Engineer: The target is an Rrf2 family transcriptional regulator from Photobacterium damselae: MTGPQFIAINILIHISINKKITSRELAISTSSSVSYIEQILAVLKRDGYIKSSRGPGGGYTLNKDAKKIAIIQVLNSFNNKTLNKIEQEIYRSVYHNIKTLTLYDISQKIPSVCLEEILIN

The starting antibody Fv, numbered sequentially along each chain, is: VH: QVQLQESGPGLVKPSQTLSLTCSFSGFSLGDTGYLYGWIRQPSGKGLEWLAYIIFGDLKYYNPSLKSRLTISKDTSKNQVSLKITSVTAADTAVYFCARGDVLFFAYWGQGTLVTVSS VL: DIQMTQSTSSLSASVGDRVTITCRASQRIGKYLAWYQQKPGKAVKLLIYYADSLESGVPSRFSGSGSGTDYTLTISSLQQEDFATYFCQQAFSLTLTFGQGTKLEIK

Analyst: All structures and binding outcomes here are computed predictions, with no affinity measurements behind them.

Engineer: VH Ile54 rests against target Tyr95, and VH Phe55 against target Ile72, Asn76 and Tyr95. Does VH p.Ile54Lys/p.Phe55Ala make the binder stick better?

Analyst: No, predicted binding is far worse, and no reliable pose emerges. Adding charge and removing a ring probably both disfavor this largely hydrophobic patch.

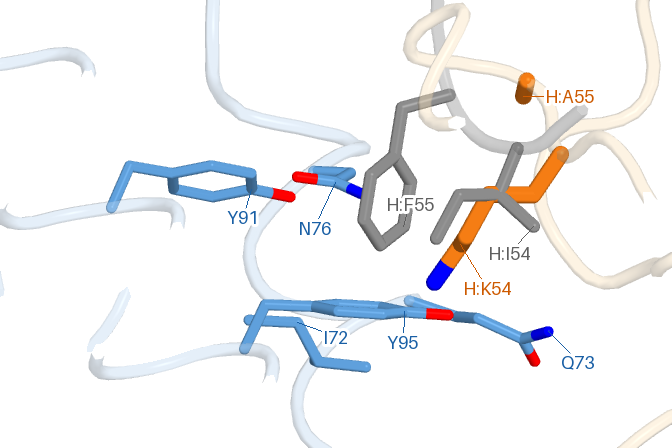
VH p.Ile54Lys/p.Phe55Ala near target Ile72, Asn76 and Tyr95, with old side chains gray, new ones orange and target residues blue. Only one of the repeated predictions is pictured each time, with dashes for its possible hydrogen bonds; the text counts only contacts that most of the models share.

Engineer: VH Val102 contacts target Lys68, Ala70 and Thr102. Does VH p.Phe55Tyr/p.Val102Ile bring stronger binding than the incumbent, still the starting design?

Analyst: No, modelled binding weakens. The mutations add only a hydroxyl and a carbon, but the pose is too uncertain to explain the loss.

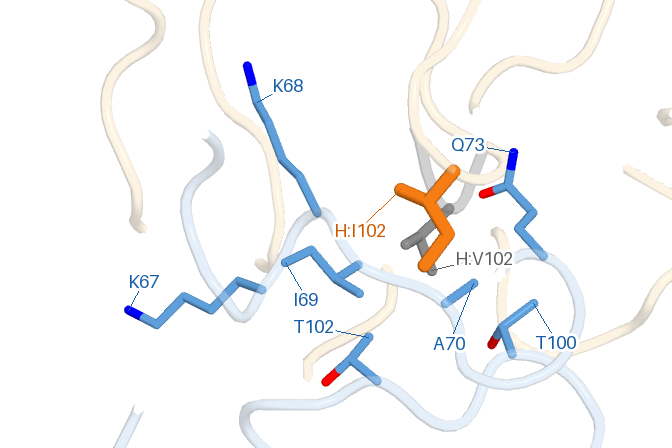
VH p.Val102Ile beside target Lys68, Ala70 and Thr102.

Engineer: VH Leu58 lies against target Tyr91 and Arg92. Should I expect VH p.Phe55Thr/p.Leu58Trp to leave binding intact, or change it?

Analyst: Expect a large change for the worse. There is no dependable pose, though lost aromatic packing or crowding by tryptophan could be responsible.

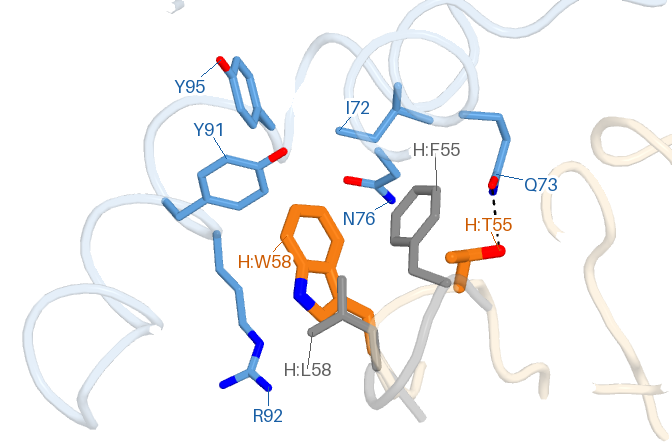
VH p.Phe55Thr/p.Leu58Trp with target Ile72, Tyr91, Arg92 and Tyr95.

Engineer: The VL Ala91 backbone hydrogen-bonds to target Lys99, while VL Phe92 grazes target Lys99 and Thr100. Tell me what VL p.Ala91Val/p.Phe92Tyr does to affinity.

Analyst: It raises predicted affinity, making this mutant the incumbent. In this model valine lacks that bond and just brushes target Thr100, while tyrosine keeps the same faint contacts, so the contacts do not explain the gain.

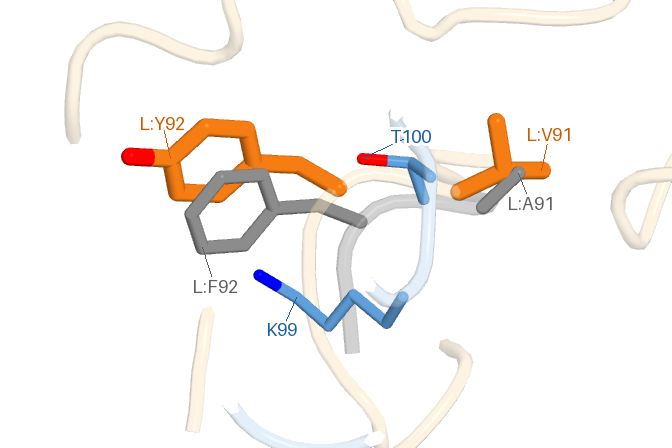
VL p.Ala91Val/p.Phe92Tyr beside target Lys99 and Thr100.

Engineer: The VH Gly33 backbone bonds to target Gln73. VL Tyr50 meets target Lys67 and Tyr104 and hydrogen-bonds to Asp105. Does VH p.Gly33Ile with VL p.Tyr50Leu improve binding?

Analyst: No, predicted binding is worse. Isoleucine keeps the backbone bond and adds target Asp47 and Ser77, but leucine retains only Lys67. Losing the tyrosine's ring and hydroxyl may outweigh the added packing.

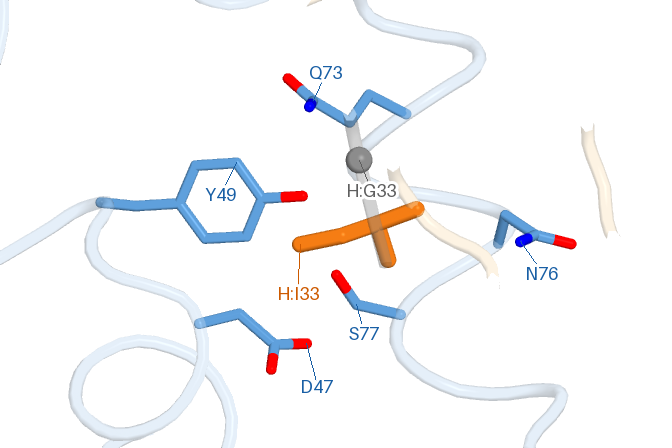
VH p.Gly33Ile near target Asp47, Gln73 and Ser77.

Engineer: VL Tyr32 touches target Thr100 and hydrogen-bonds to Asp105; VL Leu94 sits against target Tyr95, His96 and Lys99. Does VL p.Tyr32Arg/p.Leu94Ile bind more strongly than the incumbent?

Analyst: Yes, stronger binding is predicted, and both mutations carry forward. Arginine forms a salt bridge with target Asp105 and bonds to the Thr100 backbone, while isoleucine keeps leucine's partners. Charge pairing plausibly helps, although neither mutation is tested alone.

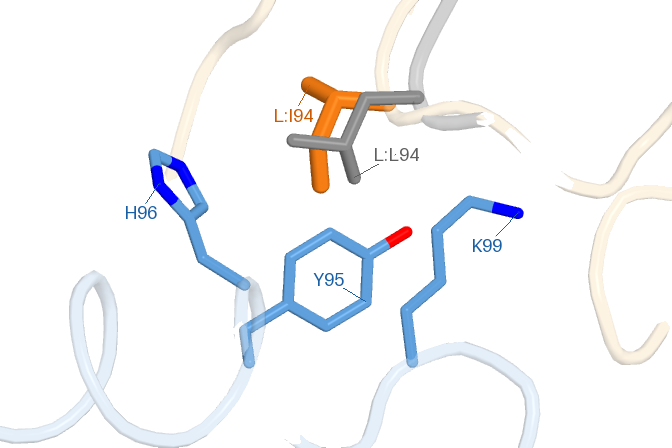
VL p.Leu94Ile against target Tyr95, His96 and Lys99.

Engineer: VH Tyr60 leans on target Tyr95 and His96, and VL Asp52 forms a salt bridge with target Lys67. Should VH p.Tyr60Asn with VL p.Asp52Glu leave binding intact, or change it?

Analyst: Change it for the worse, by prediction. Asparagine hardly reaches either ring, and glutamate finds no stable partner. Keeping the negative charge is apparently insufficient when the side chain lengthens.

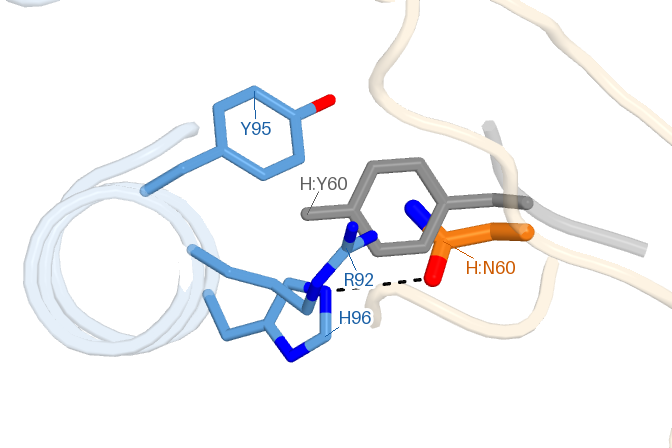
VH p.Tyr60Asn near target Arg92, Tyr95 and His96.

Engineer: VH Gly56 skims target Asn76, Leu83 and Gln88, and VL Ile94 contacts target Tyr95, His96 and Lys99. What does VH p.Gly56Asn with VL p.Ile94Leu do to affinity?

Analyst: It lowers computed affinity. Asparagine gains a hydrogen bond to target Asn76, but leucine holds only Tyr95, and VH Tyr52 loses its contact with that residue. Isoleucine's branching may fit better, or the VH loop may need glycine's flexibility.

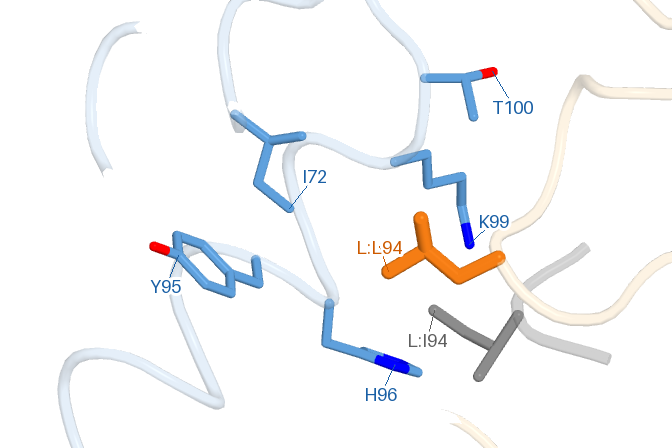
VL p.Ile94Leu with target Tyr95, His96 and Lys99.

Engineer: VH Tyr34 lightly touches target Lys64 and Gln73, while VH Tyr60 covers target Tyr95 and His96. Does VH p.Tyr34Phe/p.Tyr60Ala make the binder stick better?

Analyst: No, modelled binding worsens. Phenylalanine brushes only target Gln73, and alanine makes no lasting contact. Both smaller replacements for VH Tyr60 lose packing, suggesting its ring matters, though each comes with another mutation.

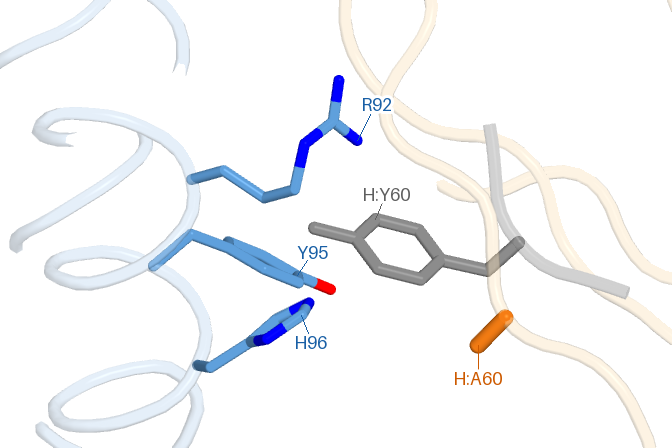
VH p.Tyr60Ala near target Arg92, Tyr95 and His96.

Engineer: VH Thr32 grazes target Asp47 and Gln73; VH Leu58 spans target Gln88, Tyr91 and Arg92. Does VH p.Thr32Asp/p.Leu58Val strengthen binding?

Analyst: No, it is predicted to weaken. Aspartate only skims target Asn76, and valine loses Gln88. Shorter reach could be the cost, as could placing an acid near target Asp47.

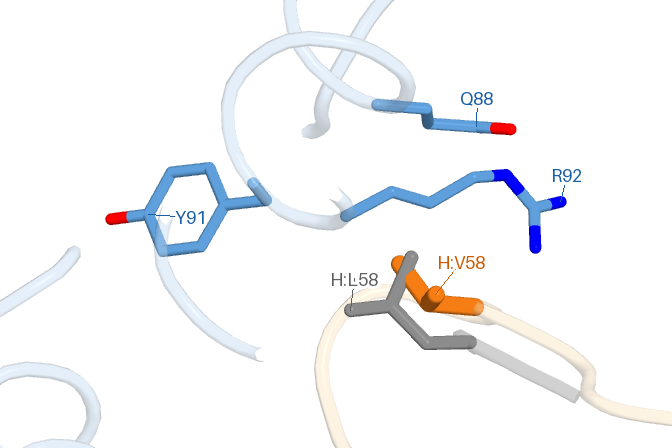
VH p.Leu58Val beside target Gln88, Tyr91 and Arg92.

Engineer: VH Leu35 has marginal contact with target Gln73 and Tyr95, and VH Ala106 has no consistent partner. Should I expect VH p.Leu35Pro/p.Ala106Asp to preserve binding, or change it?

Analyst: Expect a change for the better; this mutant becomes the incumbent. Aspartate forms a salt bridge with target Lys68, while proline makes no regular contact. The added charge pair is a likely reason, but proline could also help by shaping its loop.

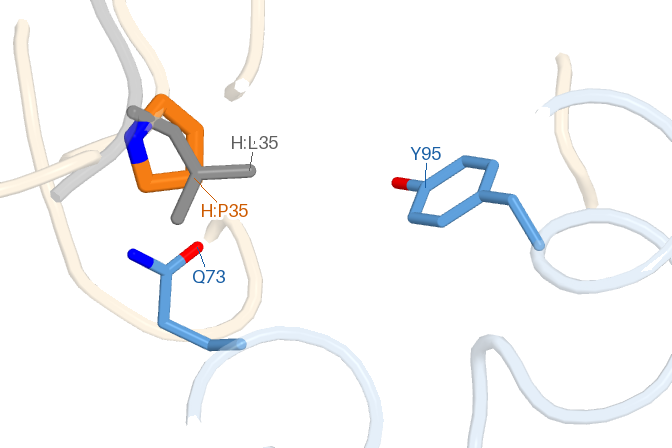
VH p.Leu35Pro with target Gln73 and Tyr95.

Engineer: VH Leu58 still meets target Gln88, Tyr91 and Arg92, and VL Ile94 meets target Tyr95, His96 and Lys99. Tell me what VH p.Leu58Val with VL p.Ile94Trp does to affinity.

Analyst: It lowers predicted affinity sharply. Valine loses target Tyr91, and tryptophan keeps only His96. The indole is probably too bulky here, and the shorter valine may add to the loss.

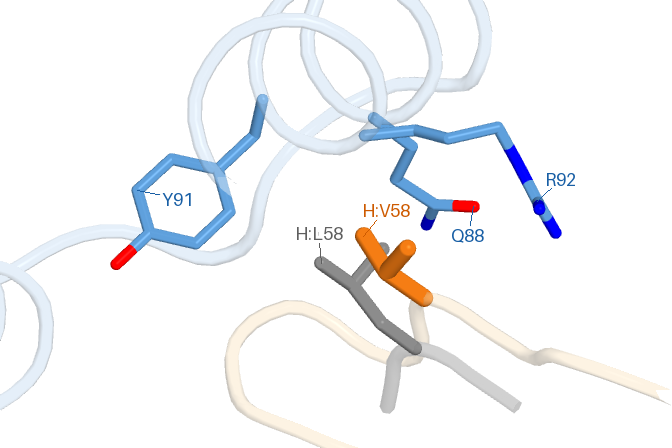
VH p.Leu58Val among target Gln88, Tyr91 and Arg92.

Engineer: VH Ile54 touches target Tyr95, and VH Phe55 now rests on target Ile72, Asn76 and Tyr91. Does VH p.Ile54Arg/p.Phe55Tyr improve binding?

Analyst: No, computed binding is far worse. Arginine still meets target Tyr95, but tyrosine leaves Ile72 and Tyr91 for Asn79, Asn80, Lys81 and Leu83, bonding to the backbones of the first two. Those contacts may not repay the lost hydrophobic packing, and positive charge may again be unwelcome at VH 54.

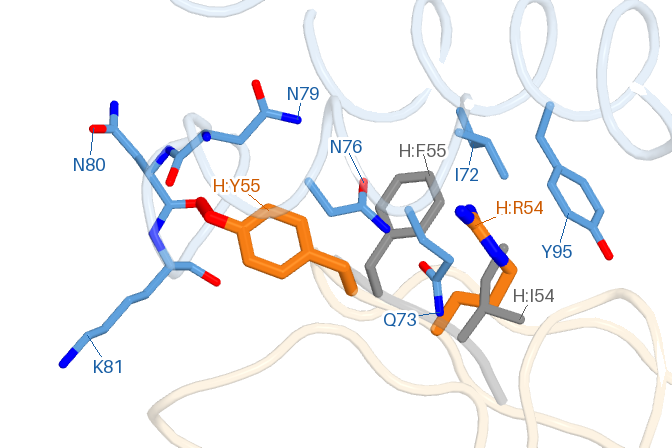
VH p.Ile54Arg/p.Phe55Tyr near target Ile72, Asn79, Asn80 and Tyr95.

Engineer: The VH Gly56 backbone now bonds to target Gln88, and VL Asp52 pairs with target Lys67. Does VH p.Gly56Lys with VL p.Asp52Glu bind more strongly than the incumbent?

Analyst: No, predicted binding weakens. Both interactions disappear, leaving lysine grazing target Thr82 and glutamate grazing Lys67. Both mutants carrying this glutamate lose the bridge, suggesting that aspartate's length suits the site.

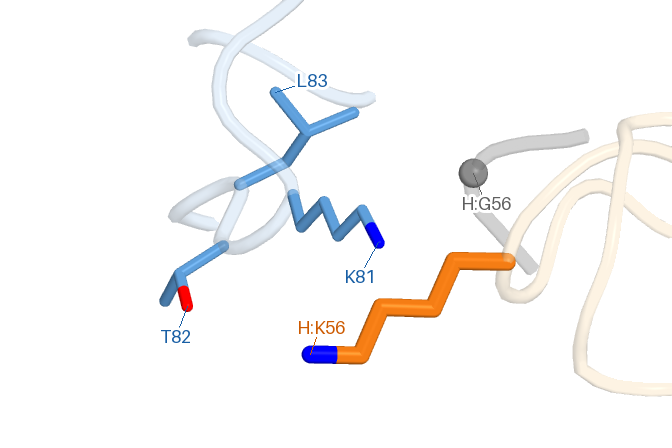
VH p.Gly56Lys beside target Lys81, Thr82 and Leu83.

Engineer: VH Tyr34 skims target Lys64 and Gln73, and VL Ser53 hydrogen-bonds to target Lys67. Should VH p.Tyr34Phe with VL p.Ser53Val leave binding intact, or change it?

Analyst: Change it greatly for the worse, in the prediction. Phenylalanine brushes only target Gln73, valine meets Lys67 without the bond, and VH Asp101 loses packing against target Lys64 and Lys68. Removing two hydroxyls probably suits this lysine-rich surface poorly.

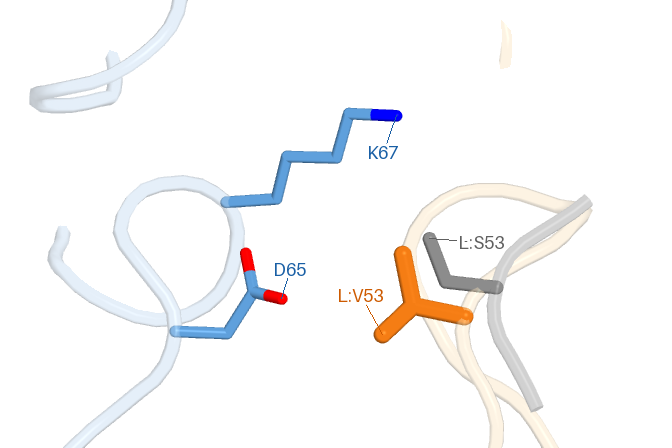
VL p.Ser53Val near target Asp65 and Lys67.

Engineer: Which design ranks best overall?

Analyst: The one carrying VH p.Leu35Pro/p.Ala106Asp and VL p.Tyr32Arg/p.Ala91Val/p.Phe92Tyr/p.Leu94Ile. It has a confidently modelled interface and is predicted to bind far better than the start: VH: QVQLQESGPGLVKPSQTLSLTCSFSGFSLGDTGYPYGWIRQPSGKGLEWLAYIIFGDLKYYNPSLKSRLTISKDTSKNQVSLKITSVTAADTAVYFCARGDVLFFDYWGQGTLVTVSS VL: DIQMTQSTSSLSASVGDRVTITCRASQRIGKRLAWYQQKPGKAVKLLIYYADSLESGVPSRFSGSGSGTDYTLTISSLQQEDFATYFCQQVYSITLTFGQGTKLEIK

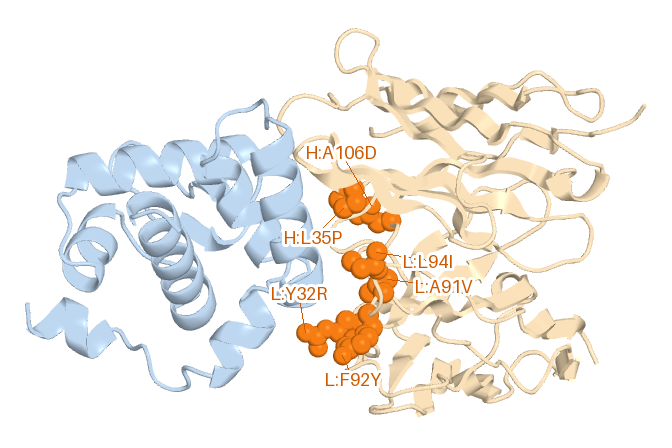
The final complex, with the target pale blue, the binder pale orange and side chains differing from the start as orange spheres.

Engineer: What does this target want from a binder?

Analyst: The predictions favor complementary charges and hydrogen bonds along its loops. VH Asp101 pairs with target Lys64, VH Asp106 and VL Glu55 with target Lys68, VL Asp52 and Ser53 with target Lys67, and VL Arg32 and Tyr50 with target Asp105. In the final model, the VL Val91 and Ser93 backbones hold target Lys99.

On the helical surface around target Ile72, Tyr91, Tyr95 and His96, they favor fitted hydrophobic side chains: rings at VH Phe55 and Tyr60, aliphatics at VH Ile54, VH Leu58 and VL Ile94, with glycine kept at VH 56.

Since the mutations come in pairs, individual preferences remain inferences. The predictions argue against positive charge at VH 54, replacing VH Phe55, shrinking VH Leu58 or Tyr60, tryptophan at VH 58 or VL 94, lengthening VL Asp52, and removing hydroxyls around target Lys67.